The target was a bacterial sensory transduction regulator from Saprospira, possibly a single domain of it: MKELADYQATIEAAIQKLGVDPKVCRTDKENRWHLHRGNAEIVVLLRESTTFEQKKRPSLVIVSPIVVVPAAIEARQELMELILKTNHQLITESFSMTREQAGHEVVYLSSTYFIEEMSEKEIEYSLSSQSYFALQFTSMLRKRFMGIDDKETAQKEHTPFKLDDE

The starting design was this 77-residue minibinder: GYTFREMERDLDEVFEKAEEAEKGNPEEAAEEIISRLRSIIRKGGRRASHFVRLQLALFEAAGLDKLVKALSDFNPD

Folding the sequences together gives this model.
Amino acid sequence: MKELADYQATIEAAIQKLGVDPKVCRTDKENRWHLHRGNAEIVVLLRESTTFEQKKRPSLVIVSPIVVVPAAIEARQELMELILKTNHQLITESFSMTREQAGHEVVYLSSTYFIEEMSEKEIEYSLSSQSYFALQFTSMLRKRFMGIDDKETAQKEHTPFKLDDE
Amino acid sequence: GYTFREMERDLDEVFEKAEEAEKGNPEEAAEEIISRLRSIIRKGGRRASHFVRLQLALFEAAGLDKLVKALSDFNPD
Repeated sequence: MKELADYQATIEAAIQKLGVDPKVCRTDKENRWHLHRGNAEIVVLLRESTTFEQKKRPSLVIVSPIVVVPAAIEARQELMELILKTNHQLITESFSMTREQAGHEVVYLSSTYFIEEMSEKEIEYSLSSQSYFALQFTSMLRKRFMGIDDKETAQKEHTPFKLDDE
Repeated sequence: GYTFREMERDLDEVFEKAEEAEKGNPEEAAEEIISRLRSIIRKGGRRASHFVRLQLALFEAAGLDKLVKALSDFNPD
């Protein structure tokens, strides 16, 4: 029977295999890690989710802010339609939108897993998948909807995870 | 074996060709793009199929509409 600390250790082992020191990316909250891949932010969370049987189960949550929703009505409609269509094609990841504390709306890419049956390798796979596509969607959607040109995607090289500017 | 880093490099190359195809003749490029995606799936199995499916979603998100139409018959599964 695994304890919460065992899941923390497995997550950190997967982060280490991706080339990032877990101690550097761990926040003041024990169950939260912040990673970067280029301009993409990847927030990793270990938390408890309540099942329909009223049992608490540990969950791995990976979340990346992707793009600020544009104010112009046509662009907003285009972005919303695009993310809804994309969600239809996705398997483990999904786009969502929520209002930030500052009042503007942000589109996120996220994935959630019950971690009890995940190996270290499956966690590594999930982080690799989310981080790669968070980088690609961030770069592309910010360019398309915000006019930001992200040169890291234009270089077309893999950027390892890091907390700081490379 | 076929690593995540190798797969990501292969996907980046495919995306570059997809962008070029959209500006040029996407129907002529479609067969090569499909062949590259199938090669990635052959090397990486079910995990690679997941990435390829996401890559197809990325083409649509990037606005490569002509290429997406040209790839409509392709099934990564």

The site was mostly helical. One stretch of the target presented Tyr125, Tyr132, Phe133, Phe137, Met140 and Arg144, flanked by residues 82 to 93, which run from a helix into a loop, and by Arg37 on a strand. The binder lay against this surface with helices 1 and 3. All structures here were computed rather than measured, so every effect on binding is a prediction. Each variant was built on the best design so far, the incumbent, and compared with it.

L58V shortened a leucine on binder helix 3 that lay against the target's Phe133, Gln136, Phe137 and Met140. Predicted binding was essentially unchanged, and the starting design remained the incumbent. Valine no longer reached Met140 but kept the other contacts, while the binder's Ala57 came against Phe137. A smaller hydrophobic side chain apparently covered enough of this patch.

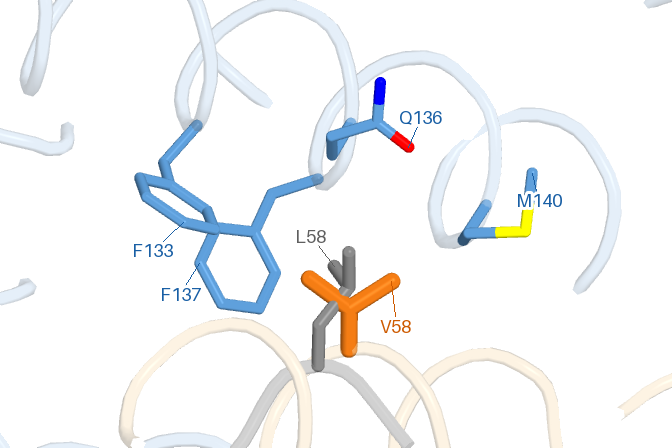
L58V beside the target's Phe133, Gln136, Phe137 and Met140, with the old side chain in gray, the new one in orange and target residues in blue. These views use one predicted model apiece and draw its polar contacts as dashes; the text counts only contacts that most of the models share.

F15V replaced a phenylalanine on binder helix 1 that rested on the target's Met140. The variant was predicted to bind worse. Valine only grazed the methionine. Aromatic rings pack well against methionine's polarizable side chain, and valine probably lacked the reach and surface to substitute.

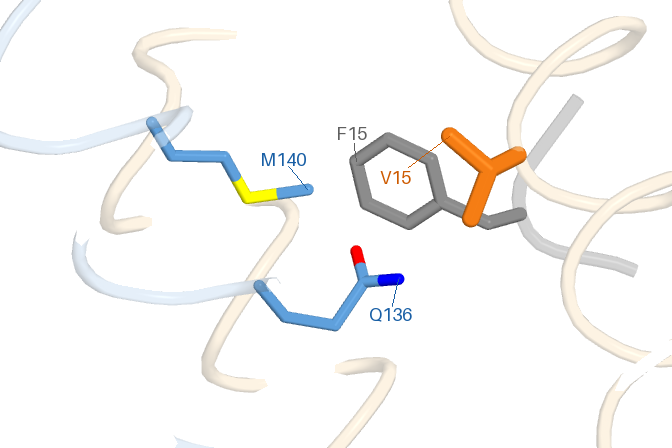
F15V with the target's Gln136 and Met140.

A62V enlarged an alanine on binder helix 3 that also touched the target's Met140. This change was predicted to impair binding. Valine still met the methionine, and the binder's Phe51 traded its contact with the target's Tyr132 for one with Ser128. The contacts gave no clear cause, though a branched side chain may have been too bulky here.

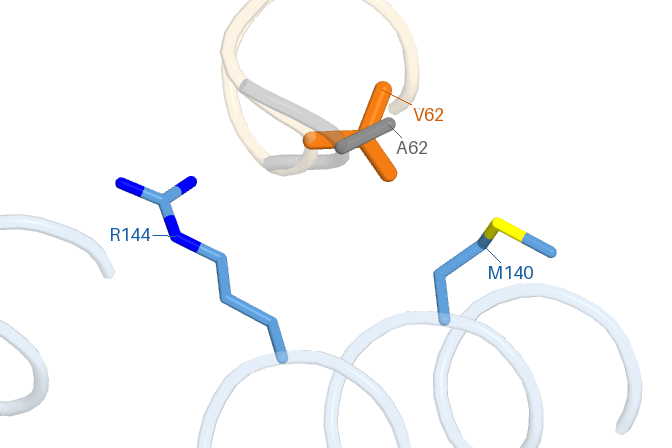
A62V with the target's Met140 and Arg144.

On binder helix 1, Glu8 formed a salt bridge with the target's Arg37 and leaned on Tyr132. E8D, which kept the charge but removed a methylene, was predicted to bind much worse. Aspartate retained both interactions, but their surroundings shifted. The binder's Phe4 lost the target's Tyr125, and the binder's Asp12 lost its hydrogen bond to Tyr132, which bonded to the binder's Gln55 instead. Reaching Arg37 with a shorter arm may have pulled helix 1 out of position.

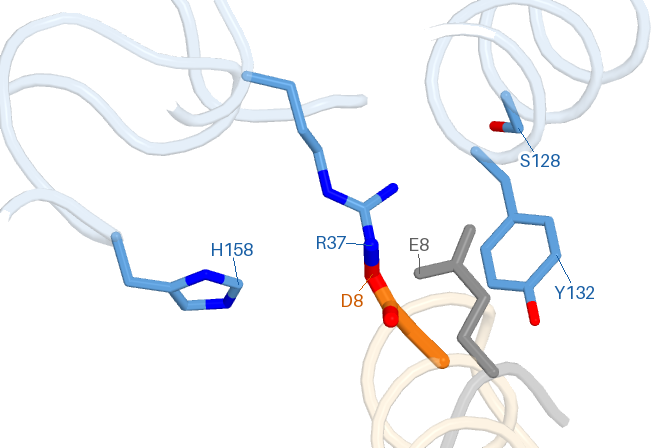
E8D with the target's Arg37, Ser128, Tyr132 and His158.

E8W put an indole in place of the same glutamate, which had contacted the target's Arg37 and Tyr132. It was predicted to impair binding severely. The modelled complex was too uncertain for its contacts to be read. Tryptophan cannot form the salt bridge, and its bulk may have been hard to accommodate.

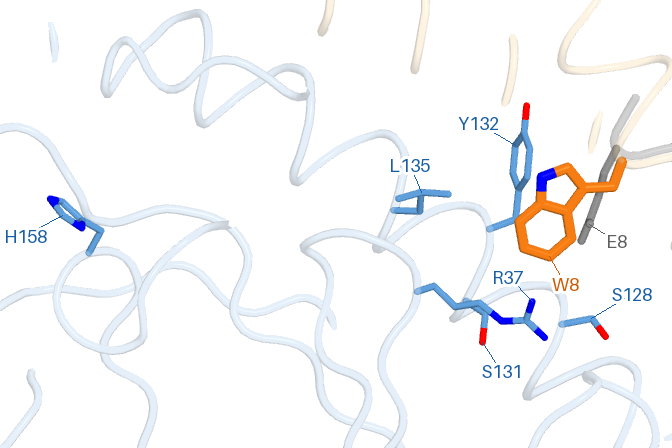
E8W with the target's Arg37, Ser128, Ser131, Tyr132, Leu135 and His158.

E8Y exchanged that glutamate, the partner of the target's Arg37, for a phenol. The variant was predicted to bind worse, though the loss was smaller than with aspartate or tryptophan. Tyrosine lay against the target's Arg37 and Tyr132 and hydrogen-bonded to both the side chain and backbone of Ser128, perhaps making up part of the lost salt bridge. Together, these substitutions suggested that glutamate's charge and length both mattered.

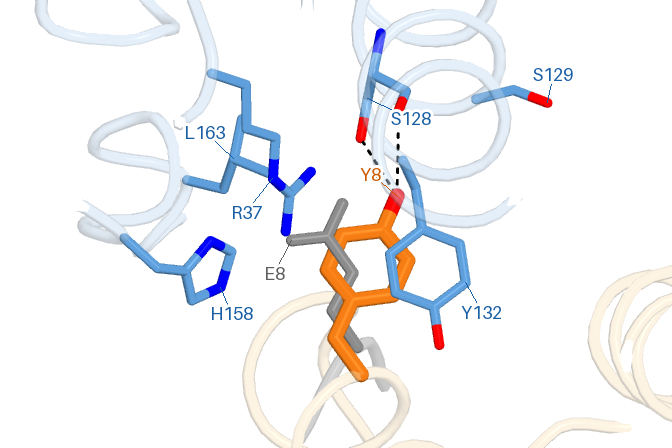
E8Y with the target's Arg37, Ser128, Ser129, Tyr132, His158 and Leu163.

A61W greatly enlarged an alanine on binder helix 3 whose methyl touched the target's Phe137 and whose backbone hydrogen-bonded to Arg144. The change was predicted to impair binding. Tryptophan kept those interactions, extended to the target's Leu82, Ile83, Phe95 and Leu141, and both touched and hydrogen-bonded to Thr86. Meanwhile the binder's Phe51 lost the target's Tyr132. The ring had found a largely hydrophobic pocket but may have overfilled it, so the added contacts brought no net benefit.

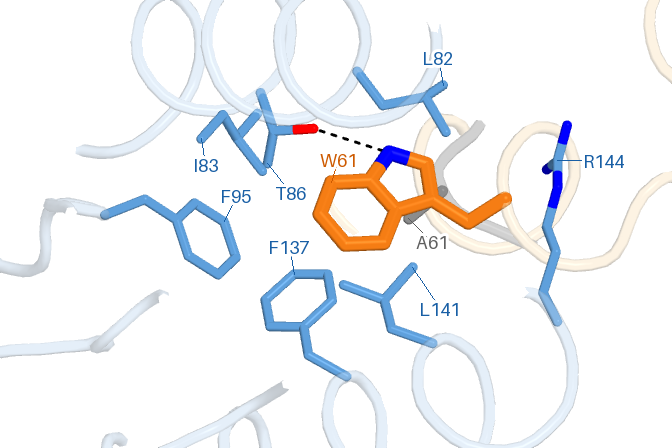
A61W with the target's Leu82, Ile83, Thr86, Phe95, Phe137, Leu141 and Arg144.

L11R introduced a positive charge on binder helix 1, where leucine had packed against the target's Tyr132. This variant was predicted to bind far worse, and it yielded no reliable bound arrangement. A plausible explanation is that the position needed compact nonpolar packing, and that burying a guanidinium group there was too costly.

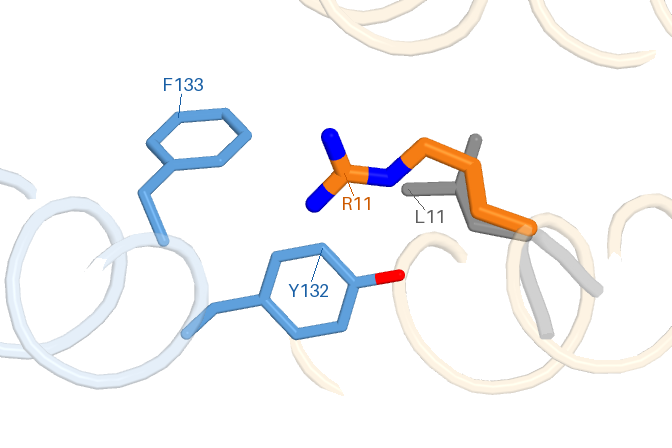
L11R with the target's Tyr132 and Phe133.

A61G removed the methyl with which the binder's Ala61 touched the target's Phe137. It was predicted to impair binding sharply. Only the backbone hydrogen bond to the target's Arg144 survived. Glycine presumably left the pocket empty, and its flexibility may also have loosened helix 3.

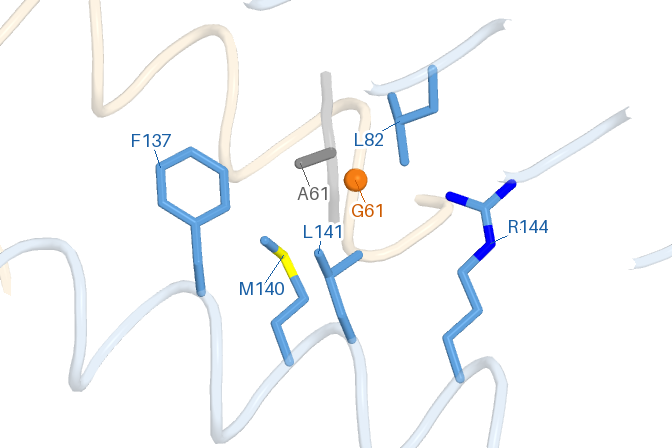
A61G with the target's Leu82, Phe137, Met140, Leu141 and Arg144.

R9K swapped one basic residue for another on binder helix 1, where the arginine had no persistent contact with the target. Binding was predicted to stay about the same, and the change was not kept. Lysine made no lasting contact either, which fit a position outside the interface.

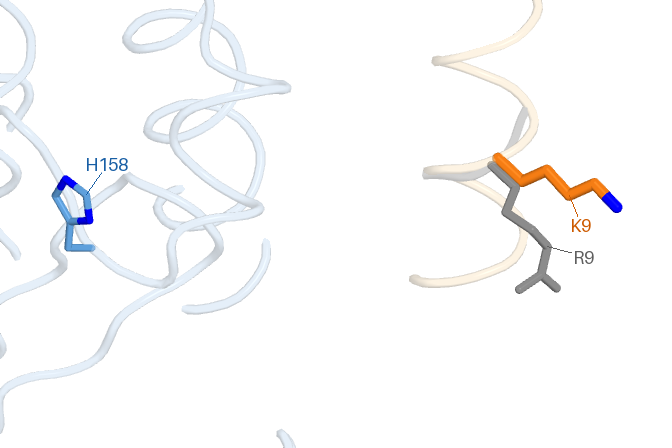
R9K with the target's His158.

A62H placed an imidazole on binder helix 3, where alanine had rested against the target's Met140. The variant was predicted to bind far worse. Histidine still touched the methionine, so the contacts did not account for the loss. Since valine had also fared worse than alanine, the space was probably tight, and a larger, polar ring may have suited it even less.

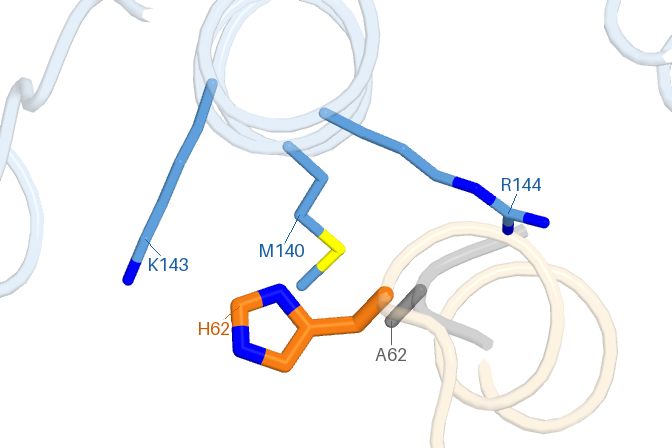
A62H with the target's Met140, Lys143 and Arg144.

E60Q neutralized a glutamate on binder helix 3 that lay against the target's Leu82. The change was predicted to improve binding, and this variant became the incumbent. Glutamine hydrogen-bonded to the target's Gln89 in place of the leucine contact, and the binder's Phe51 picked up the target's Ser128. An amide can donate as well as accept hydrogen bonds and costs less to desolvate than a carboxylate, which probably suited this spot at the edge of a hydrophobic patch.

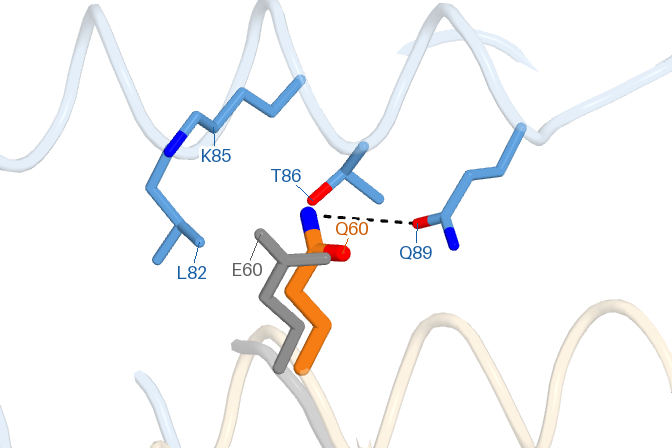
E60Q with the target's Leu82, Lys85, Thr86 and Gln89.

L54S put a small polar residue on binder helix 3, where the incumbent's leucine lay against the target's Leu90, Glu93 and Phe133. It was predicted to bind worse than E60Q alone. Serine kept only Phe133, and the binder's His50 lost its hydrogen bond to Glu93, although the binder's Leu58 regained the target's Met140. Leucine had probably filled the space between the target's loop and helix in a way serine could not.

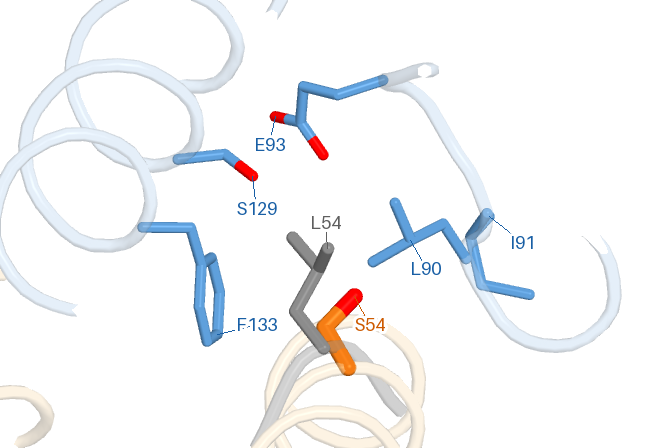
L54S with the target's Leu90, Ile91, Glu93, Ser129 and Phe133.

D65E lengthened an acidic residue on binder helix 4 that had no regular partner on the target. Predicted binding hardly moved, and the incumbent stood. Glutamate likewise stayed clear of the target, so the extra methylene presumably had little to act on.

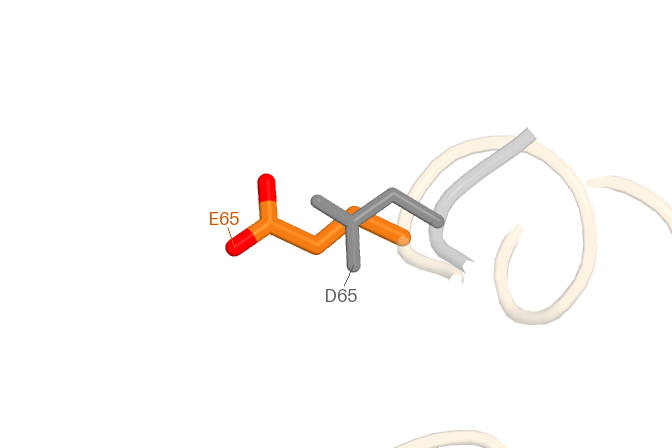
D65E, with no target residue near enough to be drawn.

A61V added two methyl groups to the binder alanine that touched the target's Phe137 and hydrogen-bonded through its backbone to Arg144. This change was predicted to improve binding and joined E60Q in the incumbent. Valine kept both interactions and reached the target's Thr86 and Leu141. Nearby, the binder's Ala57 met Phe137 and its Gln60 gained a hydrogen bond to Thr86. Valine seemed to fit a pocket that glycine and alanine underfilled and tryptophan crowded.

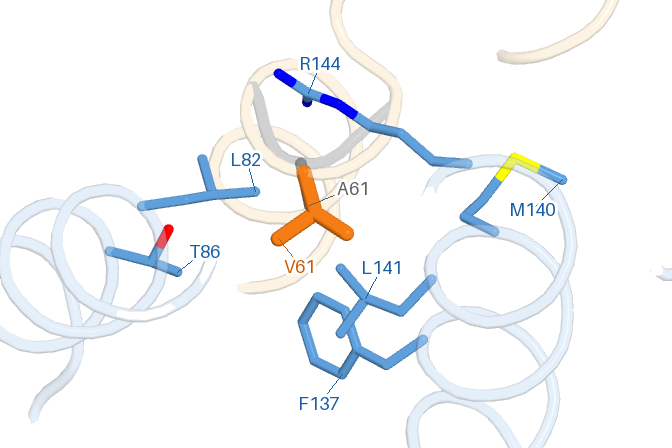
A61V with the target's Leu82, Thr86, Phe137, Met140, Leu141 and Arg144.

The best design overall was E60Q/A61V, which had a confidently modelled interface and was predicted to bind far better than the start: GYTFREMERDLDEVFEKAEEAEKGNPEEAAEEIISRLRSIIRKGGRRASHFVRLQLALFQVAGLDKLVKALSDFNPD

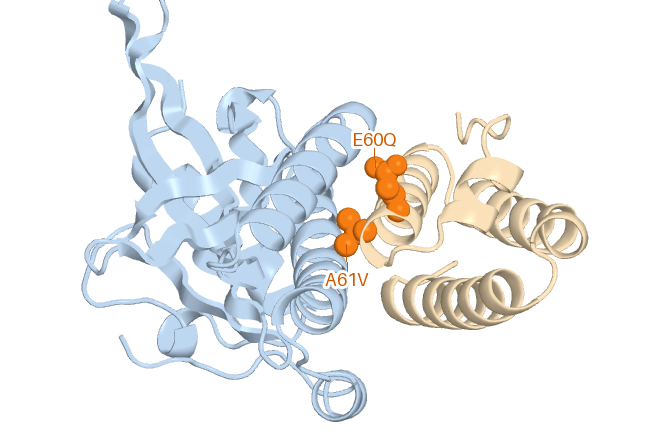
The whole final complex, with the target in pale blue, the binder in pale orange and the side chains changed from the start as orange spheres.

On binder helix 1, the predictions favored glutamate at position 8 to pair with the target's Arg37, leucine at 11 against Tyr132, and phenylalanine at 15 on Met140. On helix 3 they favored leucine at 54 beside the target's Phe133, a neutral amide at 60 for Thr86 and Gln89, a medium-sized hydrophobe at 61 among Thr86, Phe137 and Leu141, and alanine at 62 against Met140. Binder position 58 accepted leucine or valine, and positions 9 and 65 tolerated conservative swaps. The binder's Phe4, Asp12, Arg47, His50 and Phe51 also held contacts from start to finish but were never varied. The predictions argued against a shorter acid or an aromatic ring at 8, a positive charge at 11, smaller side chains at 15 or 54, glycine or a large ring at 61, and added bulk at 62. Matching side-chain size to the available space appeared to matter more than simply adding contacts.